Antibody Fv design against a Chlamydiia glutaredoxin

The binder covers a surface of glutaredoxin from a Chlamydiia bacterium where hydrophobic strand residues lie beside a largely polar helix, with loops around the rim. All structures and outcomes here are computed, so any effect on binding, however reasonable it looks, is a prediction and not a measurement.

Target sequence: MEDEHRPILILYYSPSCPFSRKVLDFIESQKLEIPLKNIEEDPNSSEELLHLGGKSQVPCLFIDGKPLYESQDIIDWLSEKKDLLK

Starting Fv: VH: EVQLVESGGGLIQPGGSLRLSCAASGFTFSDYLMSWVRQAPGKGLEWVSVINLSGGTTYADSVKGRFTISRDNSKNTLYLQMSSLRAEDTAVYYCARNDYFYFSYWGQGTMVTVSS VL: DIQMTQSPFTLSASVGDRVTITCRASQSIYILLNWYQQKPGKAPKLLIYAARRLQSGVPSRFSGSESGTDFTLTISSLQPEDFATYYCQQGFNIPWTFGQGTKVEIK

The two are predicted to dock like this:
Amino acid sequence: MEDEHRPILILYYSPSCPFSRKVLDFIESQKLEIPLKNIEEDPNSSEELLHLGGKSQVPCLFIDGKPLYESQDIIDWLSEKKDLLK
Amino acid sequence: EVQLVESGGGLIQPGGSLRLSCAASGFTFSDYLMSWVRQAPGKGLEWVSVINLSGGTTYADSVKGRFTISRDNSKNTLYLQMSSLRAEDTAVYYCARNDYFYFSYWGQGTMVTVSS
Amino acid sequence: DIQMTQSPFTLSASVGDRVTITCRASQSIYILLNWYQQKPGKAPKLLIYAARRLQSGVPSRFSGSESGTDFTLTISSLQPEDFATYYCQQGFNIPWTFGQGTKVEIK
């Protein structure tokens, strides 16, 4: 369901994960500013992802508190909403 | 109308146990994260614990291993099982609806006093 | 843990005054900063979330702004019901942490 307000986003990622890098590259290419959490460097972010998202898989985009997994699904969602996010 | 009503507070000796309950109404309880937040008398606010939609939990370090948050979605009820209580756990305990990064609605709180 | 430093601790003001309360985060929290109002003997009430977004039912005299890690709550014209303690809270990292509070008192 489409949100009239700009959604609140947080991306959980790992720099060593190719799927995470794919999402990060897209974000950079579209000049989006999205809060980032690096699960390799911050153990609290890994625990957050597991306990709030349900699994420790990255990349994971939280959209108004709801997790969206899978790099291509994340990119598709961001691409669809990019005008709202800018 | 969103309502959150805490109960179960009281006076307890150090080392004791106490179970808090929070009855929720006016929203779809199972769709939201829920938190406990506490406030020592005359002091500021401290987040205590959160439980997600599927029962995943996280705790503040000050209570980890002693407190257990749980929920019963069929009863629209949030719980906090407290054990090994210490004087520094003395506080008003608030039940809060957790919209991931903010606490959108709060109960009026229940007082827990831990004293010899 | 992210530390939230509020200032001032206490603020004296008159009805009609413009009131500004600040909150500084010890690291970037993006826009994930929330403001709460608490009156004596009552629960906190959410005023503003995500730095600038007004919660439903909150009067438009309340507003929020941010610059880097510095966040501001402004009351454009203080009303008698606004004498309370105000808390900021970061929502970026668990543990979610609050500022120590700012008590707004009648002058």

Numbering runs sequentially along each chain and follows no antibody scheme. At the start, heavy-chain Y100 and F101 in CDR-H3 cover the target patch around I8, I10 and F62, while CDR-H2 meets target H51 and L52 on the helix. Light-chain CDR-L3 runs from target K37 to E48, and CDR-L1 reaches target P35 and I10. Each step is compared with the baseline, the best design up to that point.

Step 1. With heavy-chain L33F and Y100E, the design underperforms badly in silico. Y100 lies against target I10, L52, F62 and G65 and hydrogen-bonds to Y12, while heavy-chain L33 in CDR-H1 only grazes target L52. The variant cannot be placed reliably on the target. A carboxylate on a hydrophobic patch is a likely cause, though the bulkier F33 may contribute.

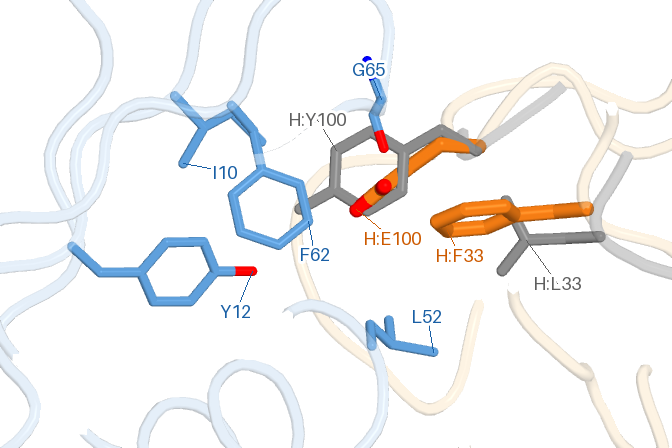
Heavy-chain Y100E and L33F near target I10, Y12, L52 and F62, with old side chains in gray, new ones in orange and target residues in blue. Each close-up shows one of several predicted models, with close polar atoms joined by dashes; the text goes by what most predictions agree on, which may be fewer bonds.

Step 2. Heavy-chain F101W and light-chain F92Q together fall far below the baseline in silico. F101 rests on target I8, and F92 lies along target K37 and hydrogen-bonds to it through the backbone. No dependable binding geometry emerges for the variant. Tryptophan may crowd its site, or glutamine may be a poor substitute for a ring against the lysine's hydrocarbon stem.

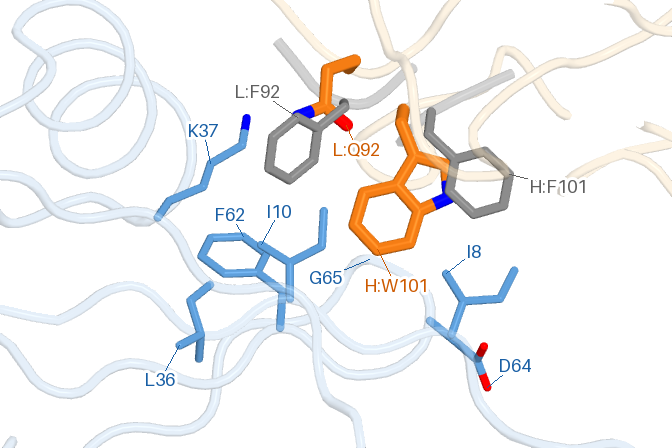
Heavy-chain F101W and light-chain F92Q with target I8, I10, K37 and F62.

Step 3. The pair heavy-chain G56S and Y100W outperforms the starting design in silico. In CDR-H2, serine hydrogen-bonds to target H51, which glycine hardly reached. Tryptophan gives up the tyrosine's contacts with target Y12 and L52 but spreads over I8, L9, I10, F62, D64 and G65, and heavy-chain L33 now meets target L52. The broad indole plausibly suits this hydrophobic surface, although the credit cannot be divided. Both replacements enter the baseline.

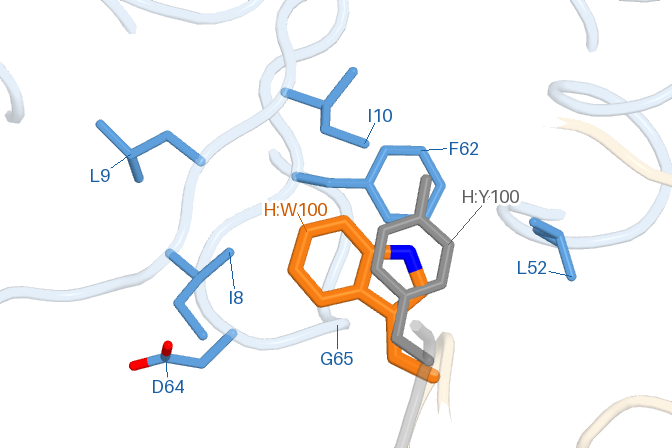
Heavy-chain Y100W with target I8, L9, I10, F62 and G65.

Step 4. Combining heavy-chain W100L with light-chain L32E gives a design that underperforms by a wide margin in silico, and its placement is uncertain. W100 and the CDR-L1 residue L32 both touch target I10 in the baseline. Shrinking one and charging the other probably strips that residue of its hydrophobic cover.

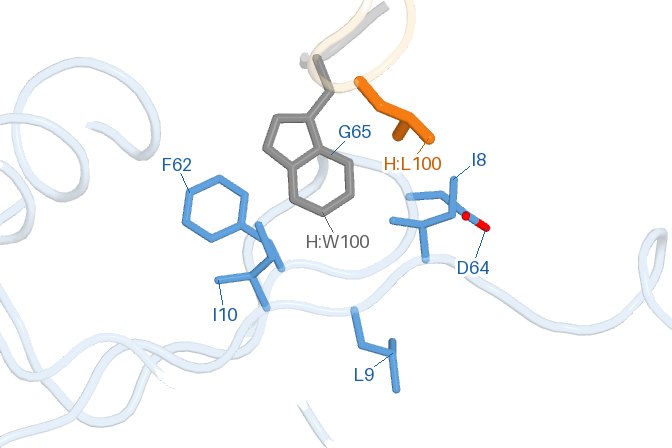
Heavy-chain W100L with target I8, I10, F62 and G65.

Step 5. Heavy-chain S56M performs about as well as the baseline in silico and is not kept. Methionine trades the hydrogen bond to target H51 for packing against L50 and H51. Heavy-chain T58 gains a hydrogen bond to that histidine as T57 loses one, and light-chain I94 leaves target L52. These exchanges appear to cancel, suggesting that the serine's bond is replaceable.

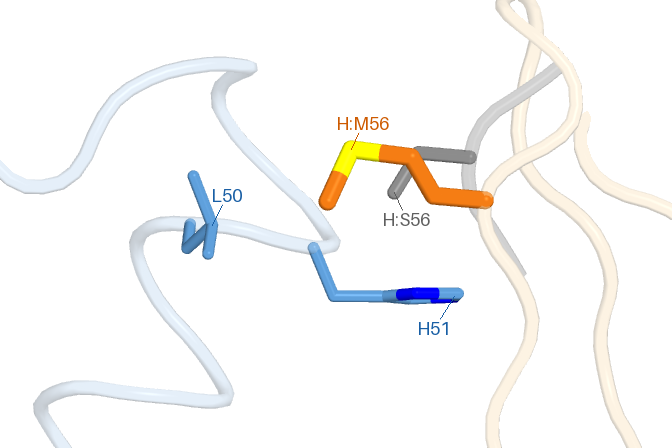
Heavy-chain S56M beside target L50 and H51.

Step 6. On its own, heavy-chain W100E underperforms severely in silico. The indole's spread across target I8, I10 and F62 gives way to a complex that cannot be modelled with confidence. Glutamate would be costly to bury here and may also be repelled by target D64, which supports the suspicion about Y100E in step 1.

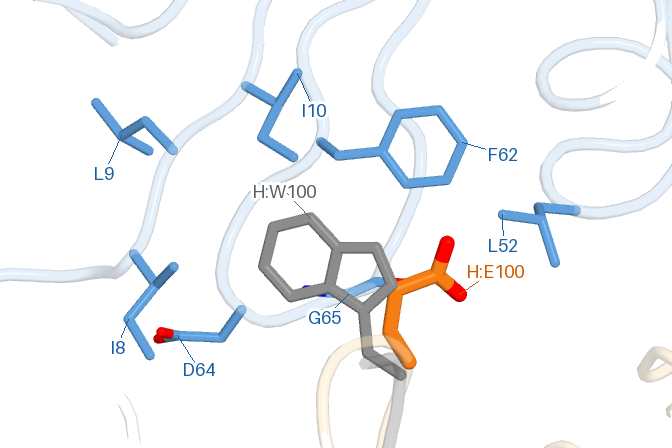
Heavy-chain W100E with target I8, I10, F62 and D64.

Step 7. Light-chain I94V leaves performance in silico essentially unchanged. Valine keeps the backbone hydrogen bond and the packing with target E48 but no longer reaches L52. That extra reach seems to matter little here, and the baseline retains isoleucine.

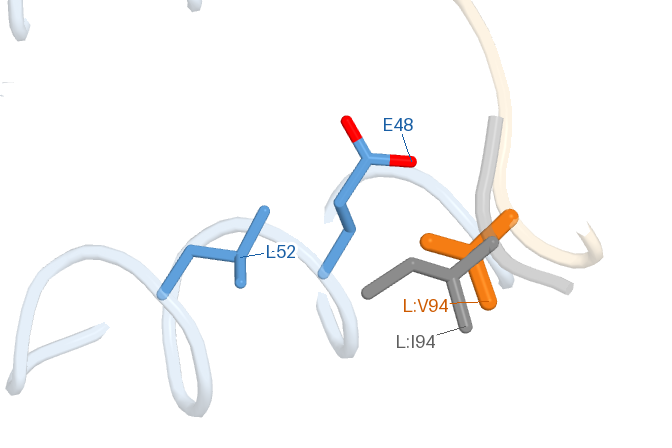
Light-chain I94V beside target E48 and L52.

Step 8. A design carrying light-chain Y30R and I94K underperforms heavily in silico. In the baseline, Y30 sits against target P35, and I94 against target E48 and L52. Lysine might seem a natural partner for E48, but the variant has no credible docked arrangement. Both positions may prefer uncharged packing, though either replacement could be responsible alone.

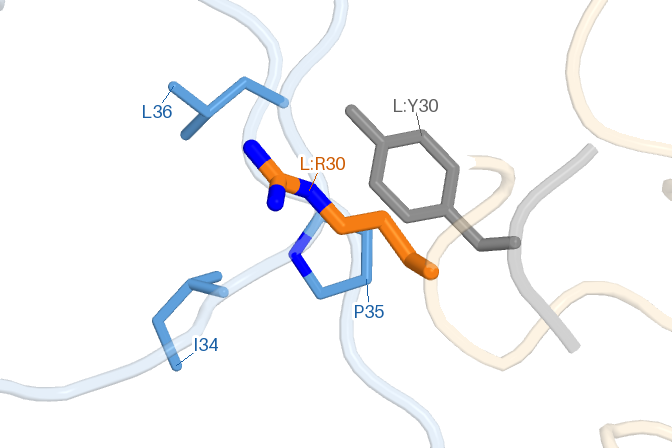
Light-chain Y30R near target I34, P35 and L36.

Step 9. Heavy-chain W100K with light-chain I94L ends far behind the baseline in silico. Lysine hydrogen-bonds to the backbone of target L52 and G65 but abandons I8, I10 and F62. Leucine stays on target E48 and adds a backbone bond to N44. Although heavy-chain F101 and light-chain F92 pick up target I10, the lost indole surface is the likelier explanation for the drop.

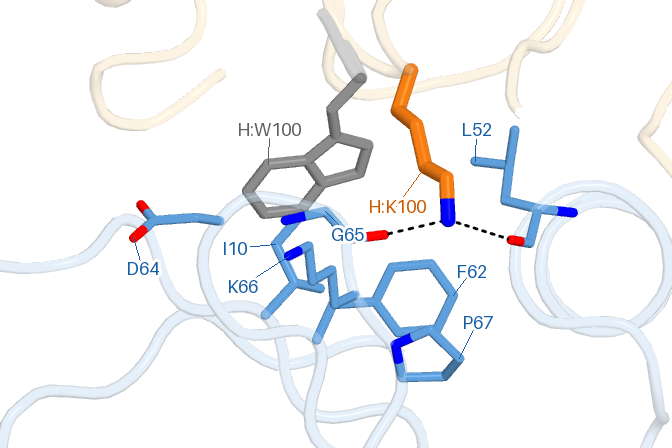
Heavy-chain W100K with target I10, L52, F62 and G65.

Step 10. In silico, heavy-chain W100T plus light-chain A50S underperforms the baseline. Threonine touches target F62 and G65 and bonds to the G65 backbone, but is too short to span the patch. Serine in CDR-L2 contacts target I8, which alanine only brushed. Heavy-chain F101 and light-chain F92 again close on target I10, apparently without making up for the missing tryptophan.

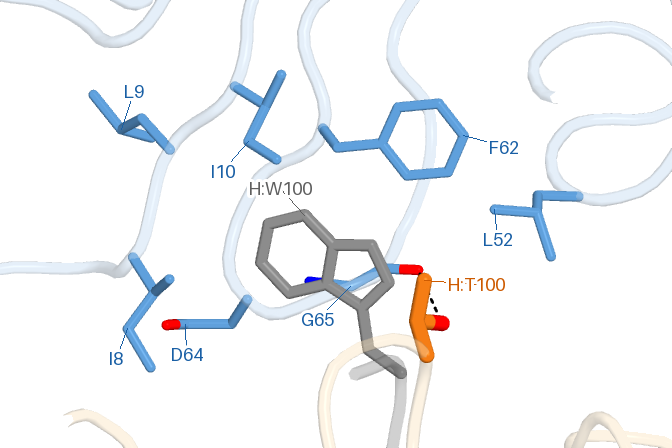
Heavy-chain W100T with target I8, I10, F62 and G65.

Step 11. Heavy-chain T57S and light-chain N93S jointly outperform the baseline in silico, and both are carried forward. Each serine preserves its predecessor's interaction: a backbone hydrogen bond to target H51 from position 57, and a hydrogen bond to target K37 from position 93. Light-chain F92 gains contact with target I10. Smaller side chains may let the loops settle, but the contacts explain little of the gain.

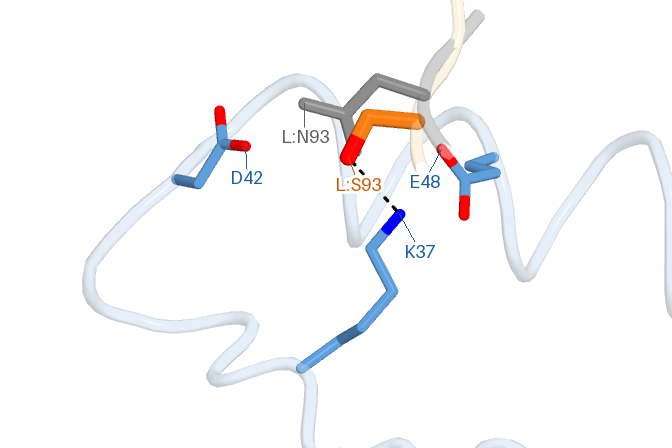
Light-chain N93S near target K37, D42 and E48.

Step 12. The single replacement heavy-chain T58I outperforms the baseline in silico and is adopted. Threonine hydrogen-bonds to target E47 and touches H51, whereas isoleucine lies against both H51 and L52. Light-chain I94 shifts from target L52 toward N44. The bonds from heavy-chain S57 to target H51 and light-chain S93 to target K37 also disappear, so hydrophobic contact on this helix seems to outweigh the polar contacts given up.

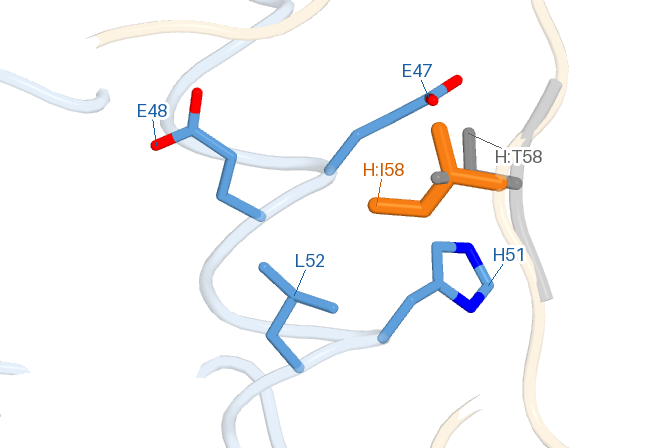
Heavy-chain T58I against target E47, E48, H51 and L52.

Step 13. When heavy-chain S56N accompanies light-chain S93K, the design underperforms in silico. Asparagine touches target H51 without the serine's hydrogen bond. Lysine forms a salt bridge with target D42, which serine scarcely approached, and light-chain I94 adds target E47. An exposed salt bridge may be worth little, especially with target K37 close by, but neither replacement can be blamed alone.

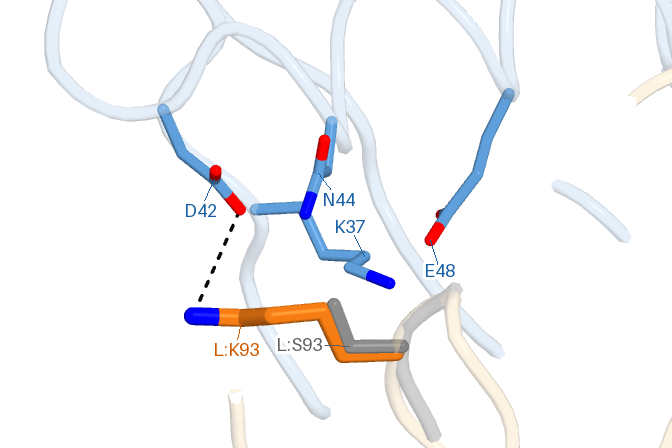
Light-chain S93K among target K37, D42, N44 and E48.

Step 14. Heavy-chain W100M and light-chain F92W roughly match the baseline in silico, and neither is retained. Methionine contacts target Y12, L52, F62 and G65, while heavy-chain F101 extends to target I10 and D64. W92 keeps the phenylalanine's contacts and adds target P35, though light-chain L32 loses target I10. A long, flexible hydrophobic side chain can apparently serve at heavy-chain 100, at least alongside W92.

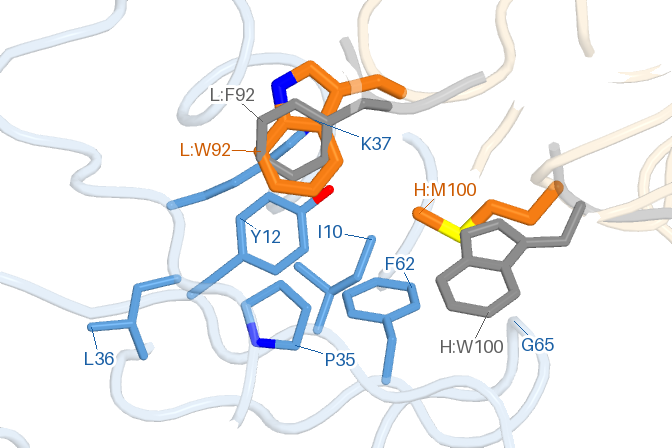
Heavy-chain W100M and light-chain F92W with target I10, Y12, P35, K37 and F62.

Step 15. Together, heavy-chain I58S and light-chain I94V underperform in silico. Serine holds target H51 but loses L52, and valine holds target E48 but loses N44. The hydrogen bonds from heavy-chain S57 and light-chain S93 return without rescuing the design. Since I94V was neutral on an earlier baseline, the loss of I58 is the more probable cause.

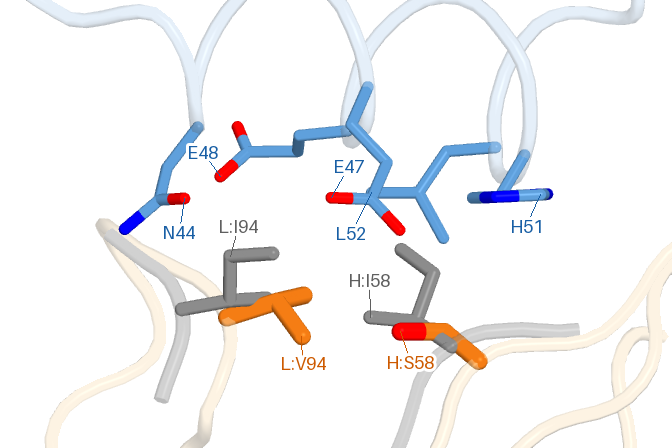
Light-chain I94V and heavy-chain I58S with target N44, E48, H51 and L52.

Step 16. Heavy-chain F101Y is on a par with the baseline in silico and is left out. Tyrosine extends from target I8 to I10, D64 and G65, hydrogen-bonding to the G65 backbone. Meanwhile heavy-chain W100 leaves target I8, I10 and F62 in favor of K66 and its own bond to G65. The rings seem to redistribute their contacts with no net benefit.

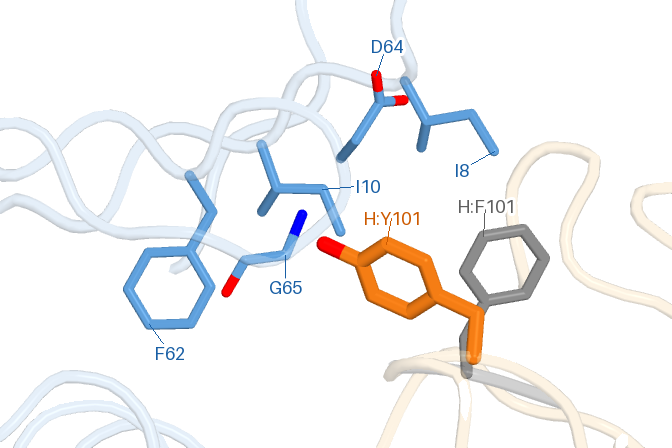
Heavy-chain F101Y with target I8, I10, D64 and G65.

Step 17. Light-chain Y30W with L32P neither outperforms nor underperforms appreciably in silico, so the baseline stands. Tryptophan reaches past target P35 to E33 and I34, while proline loses the leucine's contact with target I10 and makes no lasting one of its own. Light-chain F92 adds target P35, and S93 regains target K37. Gains at the rim may offset the loss.

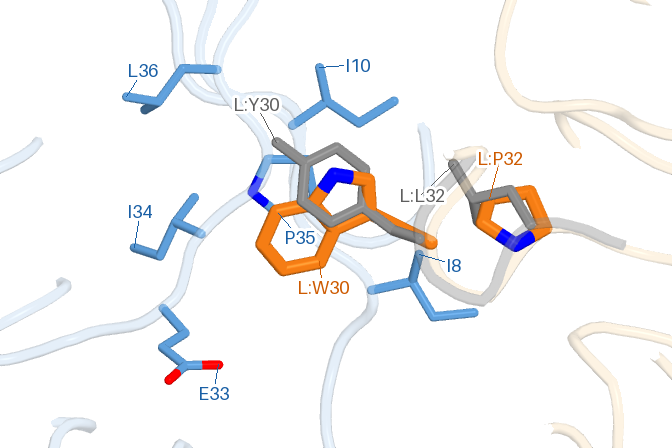
Light-chain Y30W and L32P with target I10, E33, I34 and P35.

Step 18. Heavy-chain W100K and light-chain I94L, applied to the current baseline, underperform sharply in silico. Lysine now hydrogen-bonds to target Y12 and touches F62 and G65, but leaves I8 and I10 to its neighbors. Leucine keeps the backbone bonds to target N44 and E48 while losing the packing on N44. As in step 9, a charge in place of the indole is the likelier problem.

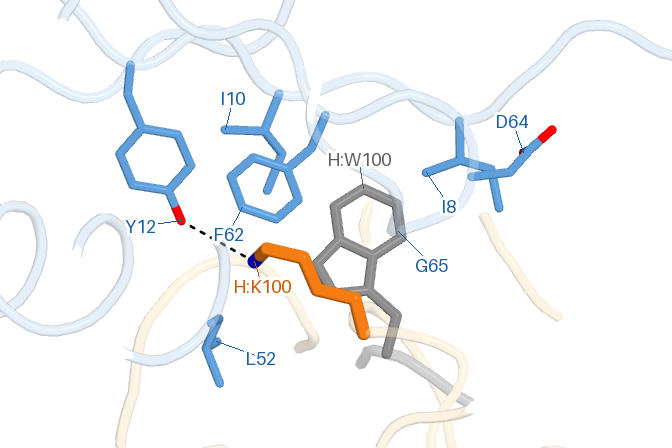
Heavy-chain W100K with target I8, I10, Y12, F62 and G65.

The best design is the baseline from step 12, carrying heavy-chain G56S, T57S, T58I and Y100W and light-chain N93S. It far outperforms the starting Fv in silico, and its predicted interface is confident.

Final Fv: VH: EVQLVESGGGLIQPGGSLRLSCAASGFTFSDYLMSWVRQAPGKGLEWVSVINLSGSSIYADSVKGRFTISRDNSKNTLYLQMSSLRAEDTAVYYCARNDWFYFSYWGQGTMVTVSS VL: DIQMTQSPFTLSASVGDRVTITCRASQSIYILLNWYQQKPGKAPKLLIYAARRLQSGVPSRFSGSESGTDFTLTISSLQPEDFATYYCQQGFSIPWTFGQGTKVEIK

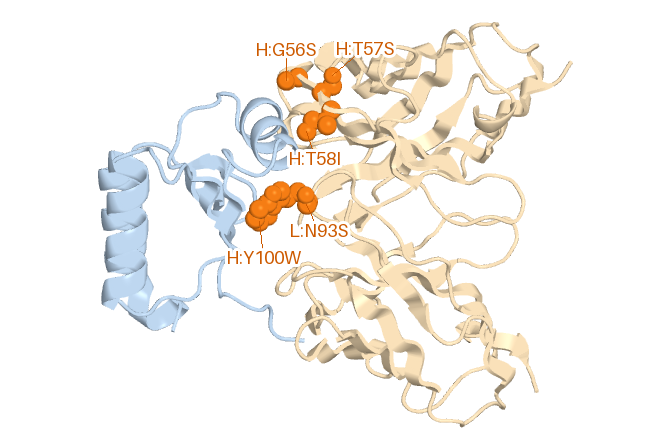
The whole final complex, with the target in pale blue, the binder in pale orange and side chains that differ from the start as orange spheres.

For this target, the predictions favor broad hydrophobic cover of I8, I10 and F62. Heavy-chain 100 supplies it with tryptophan, or with methionine when paired with light-chain W92, supported by phenylalanine or tyrosine at heavy-chain 101. On the helix, isoleucine at heavy-chain 58 is favored against target H51 and L52, while heavy-chain 56 accepts serine or methionine. In the light chain, the favored designs keep aromatic rings at 30 and 92, facing target P35 and K37, and a branched hydrophobic residue at 94, whose backbone bonds to the helix at target E48.

The predictions most clearly disfavor charge at heavy-chain 100, where glutamate is damaging alone and lysine fares badly alongside light-chain I94L. Designs with leucine or threonine there, or with new charges at light-chain 30, 32, 93 or 94, also underperform, although each carries a second replacement. An added hydrogen bond or salt bridge is not expected to repay lost hydrophobic cover on this surface.